# Side-chain swaps in a minibinder against TraJ

The target was the conjugal transfer protein TraJ from Klebsiella.

Target sequence: MERSSLCGSSVIFNEAVFLLSPVRSGFIKKLNEFKNALGFLTDVQIETLALYSFGASHNQISEVLNIAVGTSKNRVNRILAALPIRTREEVFYFLFASGMAFSFCKVVTELIGSRVNKLLTK

Starting binder sequence: SYNMSEELRQELLKEAEELMEKAKGESPEIQELYKLLYEMVEAPTEKIALKYFKKFLKKALELWKKA

Folding the sequences together gives this model.
């Protein structure tokens, strides 16, 4: 169910871009490139991107997602290579502007909840 | 505009409500995140939706750092 027609991309994207920040040609190009890149990300890549954007280390990502640390590093590198932005804070802002905010917030909440319930008992 | 189709709006609201119901066994902080997500979807305008998205991000980062 998660990422089907529920992205809300068309509604949130248009209004967020024009109401919440100055419209700039470079910003619009980055936003379109970001939106396109998100469309090619798998569910697991989106989860990895969410954890990375909150500042999770590769050790933390590996623990939450049950993957090797090397896999986390490679996955983040591939995701960042596809994105037109460089900072973790920009990821959040572009997620709202691209219309992916609902799906992203859902993933984030699930990952934080999982961390609290499973990994923080260490 | 923030005028998504009524079908999409109702589907998102239904999913957000289901997530809040699922969350009743979670900590109050996790329940608050699901509530903020619901408020973002329910918002009558994009400006209000962004307000709740920003609140969501602030709370999520706080919880992540505490863990």
């Amino acid at each position: 169910m998660e990422r089907s027609s529920l992205c809300g991309s068309s509604v949130i994207f248009n209004e967020a871009v024009f109401l919440l920040s100055p419209v700039r040609s470079g910003f619009i190009k980055k936003l379109n490139e970001f939106k396109n890149a998100l469309g090619f990300l798998t569910d697991v890549q989106i989860e990895t991107l969410a954890l990375y954007s909150f500042g999770a280390s590769h050790n933390q990502i590996s623990e939450v997602l049950n993957i090797a640390v090397g896999t986390s590093k490679n996955r983040v590198n591939r995701i960042l290579a596809a994105l037109p932005i460089r900072t973790r804070e920009e990821v959040f802002y572009f997620l709202f502007a691209s219309g992916m905010a609902f799906s992203f917030c859902k993933v984030v909440t699930e990952l934080i909840g999982s961390r609290v319930n499973k990994l923080l008992t260490k | 505009s923030y005028n998504m189709s009524e079908e999409l709006r109702q589907e998102l609201l239904k999913e957000a409500e289901e997530l809040m119901e699922k969350a009743k066994g979670e900590s109050p902080e996790i329940q608050e995140l699901y509530k903020l997500l619901y408020e973002m979807v329910e918002a009558p305008t994009e400006k209000i939706a962004l307000k709740y998205f920003k609140k969501f991000l602030k709370k999520a980062l706080e919880l992540w750092k505490k863990a």

All structures and outcomes here were computed rather than measured, and real binding may differ.

## The face against target F102 and K106

The first mutant carried L37M, in the binder's second helix, and was predicted to bind tighter than the starting design. Leucine and methionine both rested against target F102, C105 and K106, although the binder's pose shifted. The flexible, unbranched methionine may have fitted that surface more comfortably, but the contacts alone did not explain the gain. L37M was kept, and this mutant became the reference, meaning the best design so far, on which each new mutant was built.

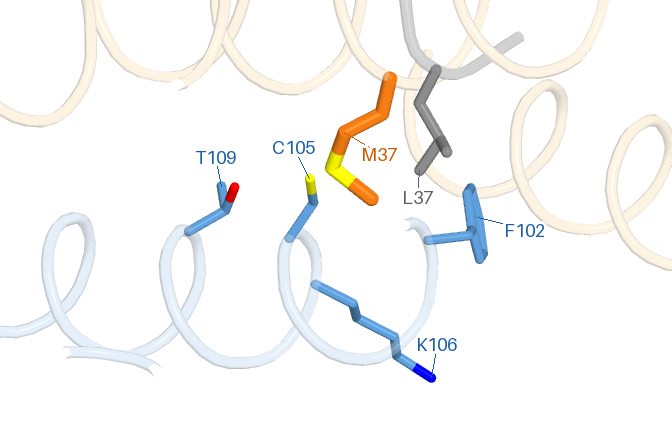
L37M beside target F102, C105, K106 and T109, with the old side chain gray, the new one orange and the target's residues blue. Throughout, dashed lines are the polar contacts of just the one model drawn; some don't hold up in repeat predictions, and the text doesn't count them.

The mutant combining E15R in helix 1 with V41A in helix 2 was predicted to be a weaker binder than the reference. Binder E15 had lain against target F102 and formed a salt bridge with target K106, which a positively charged arginine could not replace. Both new residues only grazed F102, which V41 had also covered. Either swap could have been responsible, and neither was kept.

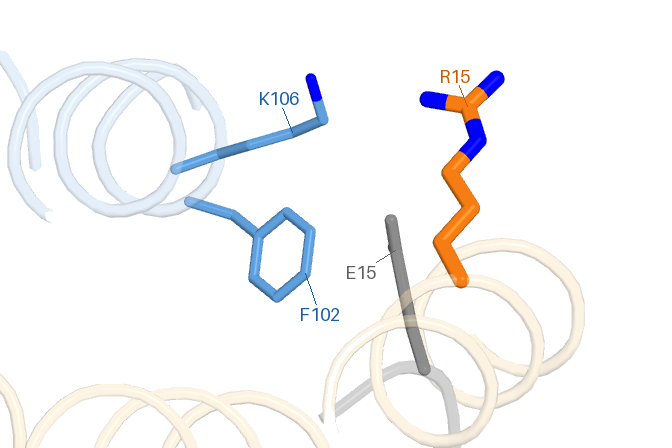
E15R with target F102 and K106.

Following L19V in helix 1 and F56W in helix 3, the binder was expected to hold the target less tightly. The shorter valine lost the leucine's contact with target K106. Tryptophan retained target C105 and V108, exchanged F54 for F104 and made a hydrogen bond to T109, but the pose moved and binder W64 lost much of its packing. The effects of the swaps could not be separated, and both were dropped.

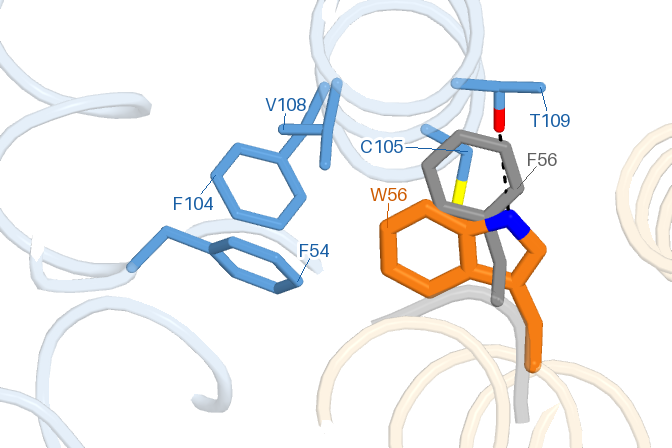
F56W among target F54, F104, C105, V108 and T109.

## Along the binder's third helix

A60R versus the reference: the mutant was predicted to bind far more weakly. The small alanine in helix 3 had sat just within reach of target F54, V108 and I112. With arginine there, the binder could not be placed reliably, so there were no new contacts to interpret. A long, charged side chain probably had no room among those hydrophobic neighbors, and alanine stayed.

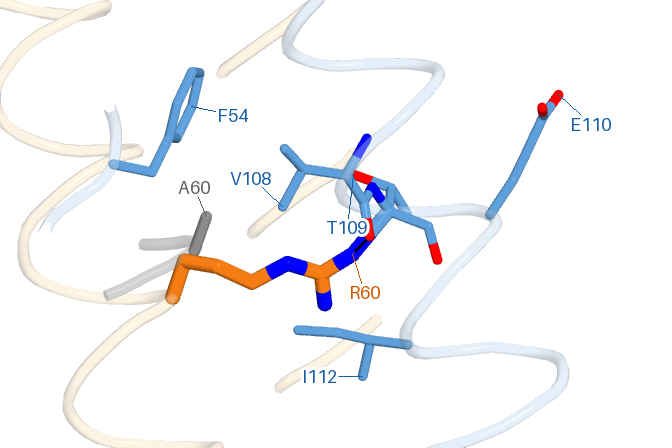
A60R with target F54, V108, T109, E110 and I112.

The mutant with L33E in helix 2 and L50Y in helix 3 was modelled as a weaker binder than the reference. Binder L33 had leaned on target T109, which the glutamate scarcely reached. Tyrosine kept the contact with target F96 and added the target's E15 and Y93, but binder F53 and F56 both lost hold of target F54. Gains around one residue may have been outweighed by losses elsewhere, and the pair was set aside.

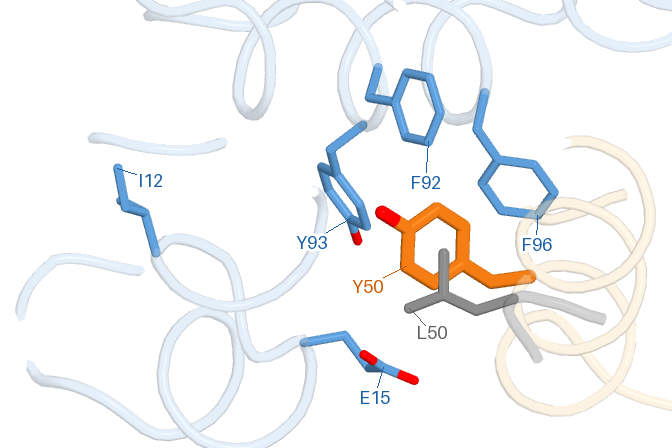
L50Y with target I12, E15, F92, Y93 and F96.

Following W64F, near the end of helix 3, the binder was predicted to bind about as tightly as the reference. Tryptophan had touched target L51, Q60, V64 and I112. Phenylalanine met target L51, A56 and I112, with a backbone hydrogen bond to Q60. A smaller aromatic ring seemed sufficient here, but it brought no advantage and was not adopted.

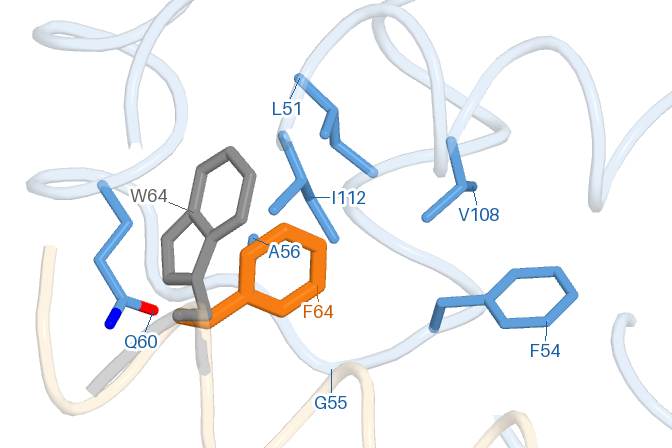
W64F with target residues including L51, A56, Q60 and I112.

F53R with L61D, both in helix 3, versus the reference: computed binding was far weaker. Binder F53 had nestled among target F54, F92, F96, A101 and C105, while L61 covered target F54 and G55. The mutant had no trustworthy bound arrangement and was discarded. Burying a charge without a partner costs favorable interactions with water, a plausible problem for either swap.

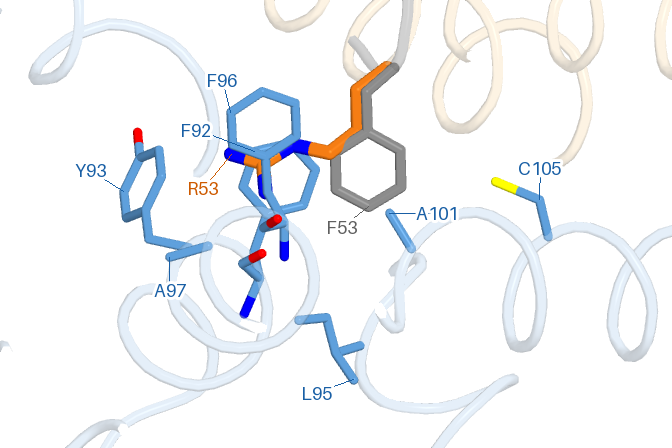
F53R, with the mutant laid onto the earlier design's pose, near target F92, F96, A101 and C105.

## The C-terminal end

The W64V mutant was predicted to be a weaker binder than the reference. Valine made no lasting contact with the target, giving up the tryptophan's hold on the patch around target L51 and I112. The pose also changed, and binder F56 lost target F54. Since phenylalanine had been tolerated, the short, branched valine probably lacked the necessary reach. It was not kept.

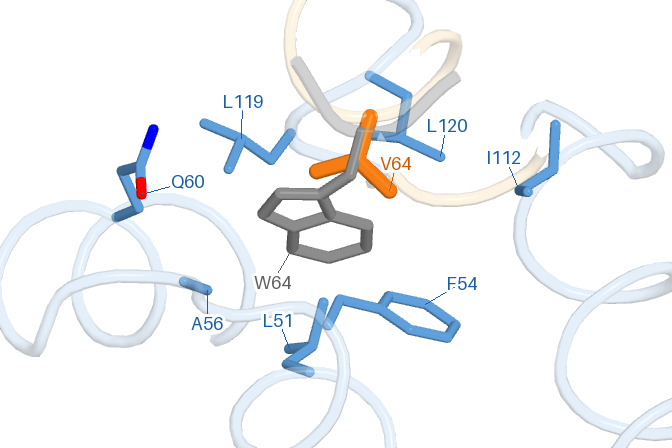
W64V with target residues including L51, A56, Q60 and I112.

Following W64L and A67L together, the binder was expected to bind the target far more tightly. L64 retained only target I112 from the tryptophan's contacts. At the binder's last residue, leucine lost the alanine's backbone hydrogen bond to target R115, but still lay against that residue and also reached V116. The pose shifted, bringing binder L50 and K54 onto target Y93.

Extra hydrophobic contact at the tip and a resettled third helix may both have helped, although neither swap was tested alone. Both joined L37M in the new reference.

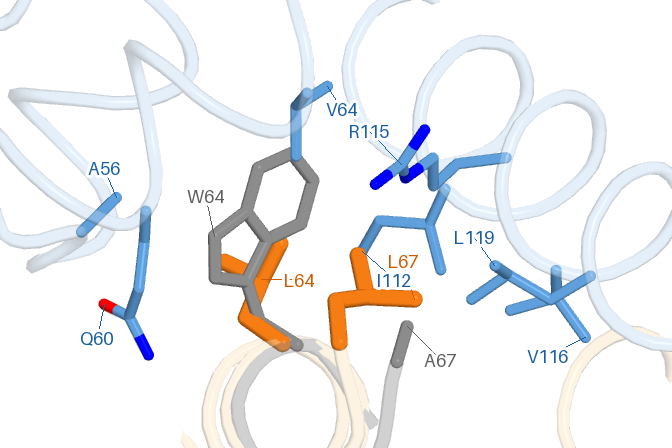
W64L and A67L with target residues including Q60, I112, R115, V116 and L119.

## Glutamates near target F96 and K106

E46P, early in helix 3, versus the new reference: the mutant was predicted to bind far more weakly. The glutamate had only brushed target F96, whereas proline settled against target Y93 in an altered pose. Binder M4 and L8 gained contacts, but L50 and F53 lost target F96, and F53 also lost target A101. Proline restricts the backbone and lacks an amide hydrogen, so it may have disturbed how this helix presented its hydrophobic residues. E46 stayed.

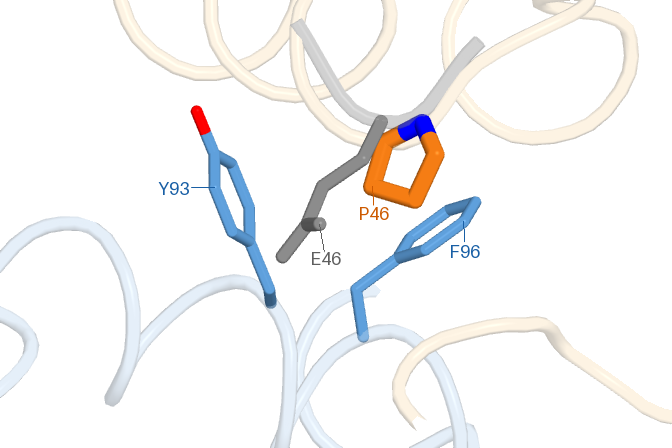
E46P near target Y93 and F96, with the old binder laid onto the new pose.

The mutant carrying E15R without V41A was computed to be a far weaker binder than the reference. Arginine still lay against target F102, but the salt bridge to target K106 was gone. As the binder moved, its L50 and K54 came away from target Y93, and K54 from target F92 as well. This isolated swap suggested that the charge facing K106 mattered, consistent with the earlier double mutant. E15 was retained.

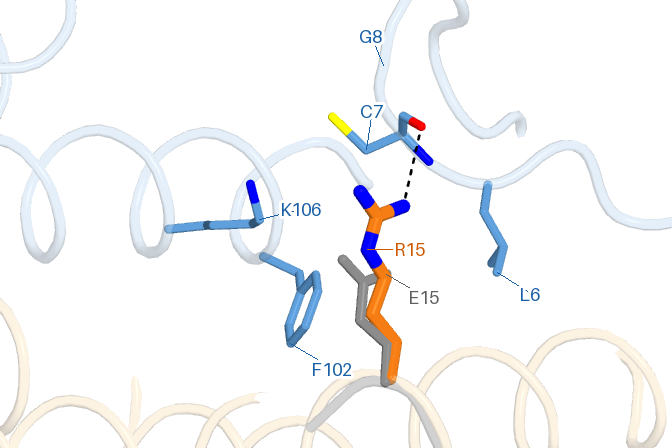
E15R near target F102 and K106, with the old binder laid onto the new pose.

## Around target F54 and F92

Following L57A, in the middle of helix 3, the binder was predicted to bind more tightly. Alanine touched target F54 and F92 just as leucine had, so the contacts offered no direct explanation. One possibility was that leucine crowded these rings and a methyl group was enough to fill the space. L57A was carried forward into the reference.

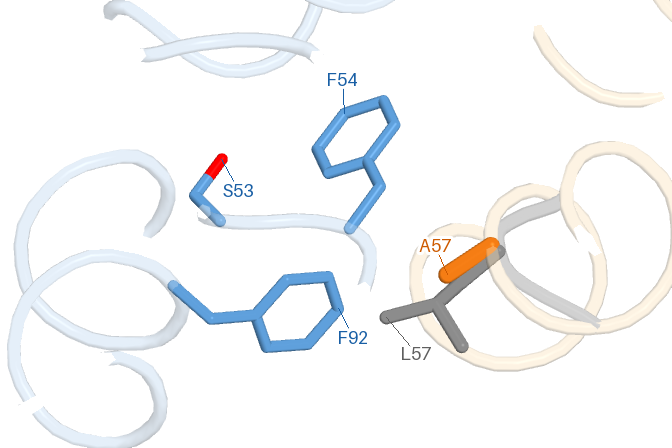
L57A with target S53, F54 and F92.

K54R versus that reference: predicted binding was about the same. The binder's lysine, in helix 3, had rested on target F92 and Y93 and hydrogen-bonded to Y93, whereas arginine kept only F92. This position's link to Y93 therefore appeared dispensable, though with nothing gained, lysine remained.

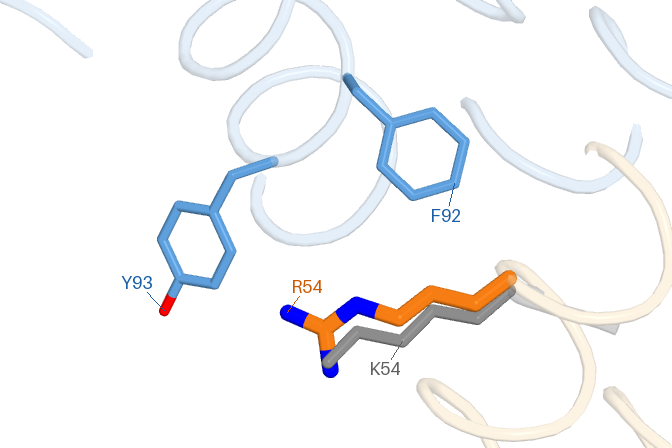
K54R with target F92 and Y93.

The F56Y mutant was essentially no different from the reference in modelled binding. Its ring kept target F54, C105 and V108, and it added hydrogen bonds to target T109 and the backbone of C105. Such bonds replace ones made with water, which may be why they brought no net benefit. Phenylalanine was retained.

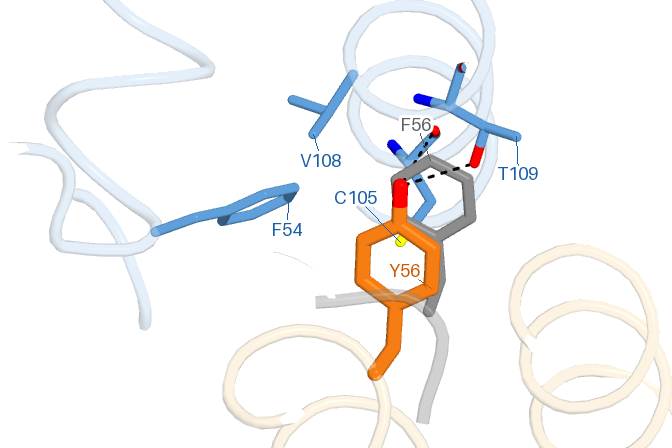
F56Y with target F54, C105, V108 and T109.

## The two ends of helix 3

Following K65Y, the binder was expected to bind about as tightly as the reference. Lysine and tyrosine alike only skimmed target Q60. The position apparently had too little contact for an aromatic ring to matter, and the swap was left out.

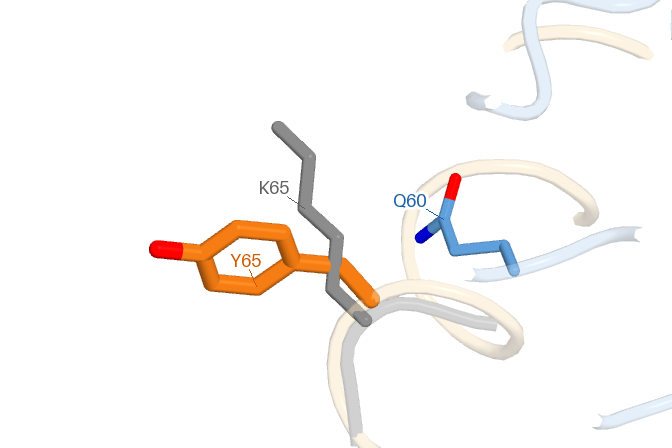
K65Y beside target Q60.

A49S, toward the other end of the helix, versus the reference: the two were predicted to bind about equally. Both small side chains sat against target F96, and binder M40 picked up target C105 in the mutant. The added hydroxyl seemed to be accommodated without benefit, so alanine stayed.

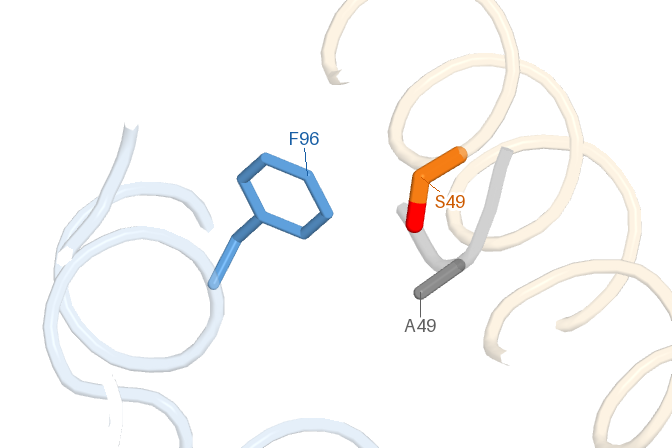
A49S beside target F96.

The L67F mutant was much like the reference in computed binding. The terminal leucine had touched target R115, V116 and L119, while phenylalanine lay on V116 and made a backbone hydrogen bond to R115. Either sizable hydrophobic residue seemed able to serve at the tip, and leucine was kept.

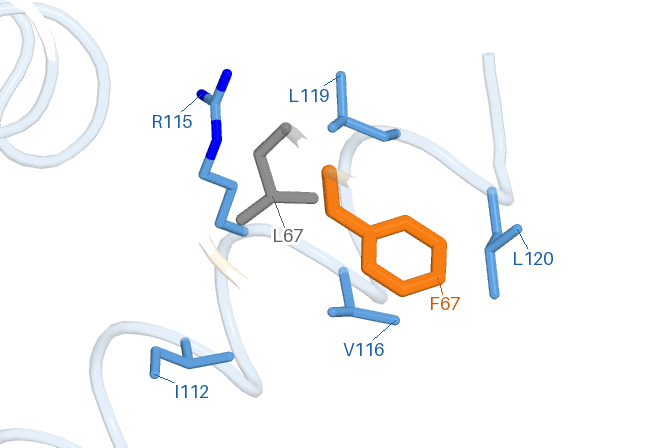
L67F with target I112, R115, V116, L119 and L120.

## Beside target F96 and F102

Following F53M, the binder was predicted to hold the target about as tightly as the reference did. Despite a change in pose, methionine preserved the contacts with target F54, F92, F96 and A101, losing C105. Together with the earlier mutant containing F53R, this suggested a need for hydrophobic bulk that did not have to be aromatic. F53 remained.

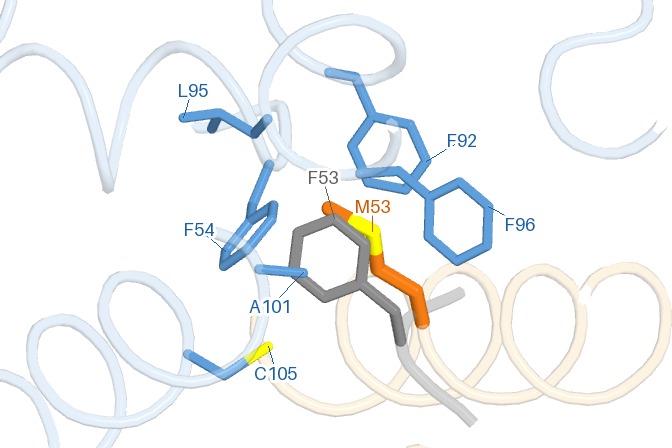
F53M among target F54, F92, L95, F96, A101 and C105.

L12N, in helix 1, versus the reference: expected binding was about the same. Asparagine met target F102 as leucine had. Elsewhere, binder E15, M37 and M40 gained packing against target K106, T109 and C105 respectively, while binder E46 lost target F96. These adjustments may have offset the loss of a hydrophobic side chain. The swap was not kept.

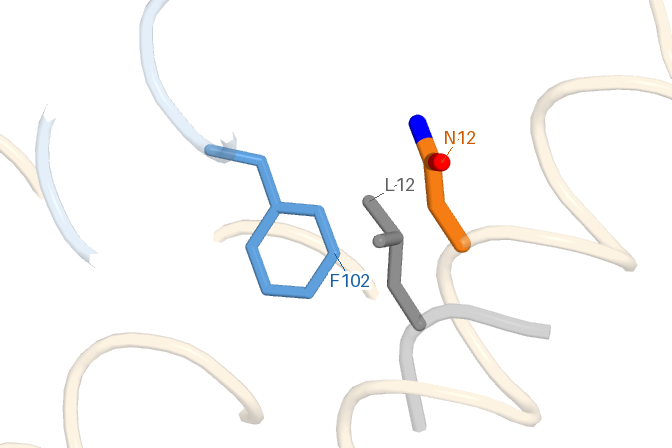
L12N beside target F102.

## The whole interface

The best design overall carried L37M, L57A, W64L and A67L. It was predicted to bind far more tightly than the start, with a confidently modelled interface.

Final binder sequence: SYNMSEELRQELLKEAEELMEKAKGESPEIQELYKLMYEMVEAPTEKIALKYFKKFAKKALELLKKL

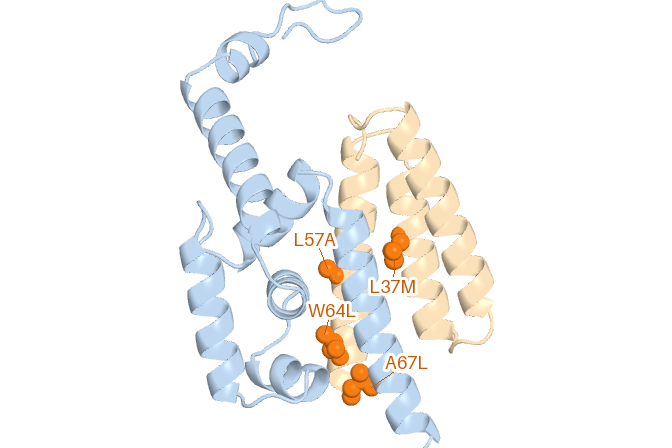
The final complex, with the target pale blue, the binder pale orange and the side chains that differ from the start as orange spheres.

The predictions favored a broad hydrophobic face with a well-placed negative charge. Around target F102, C105 and K106, that meant methionine at binder position 37 and glutamate at 15 to pair with K106. Along helix 3, they favored a large hydrophobic residue at 53, phenylalanine or tyrosine at 56, and small alanines at 57 and 60, close to target F54. At the C-terminal end, they favored leucine at 64 combined with leucine or phenylalanine at 67, against the target helix bearing I112 and V116.

The changes to avoid, on these predictions, were arginine at binder position 15 or 60, proline at 46 and valine at 64. Charged residues at 33, 53 and 61, shorter ones at 19 and 41, and bulkier ones in the form of Y50 or W56 were also suspect, but were seen only in paired swaps. Positions 12, 49, 54 and 65 tolerated the alternatives tried, and extra hydrogen bonds alone did not ensure tighter predicted binding.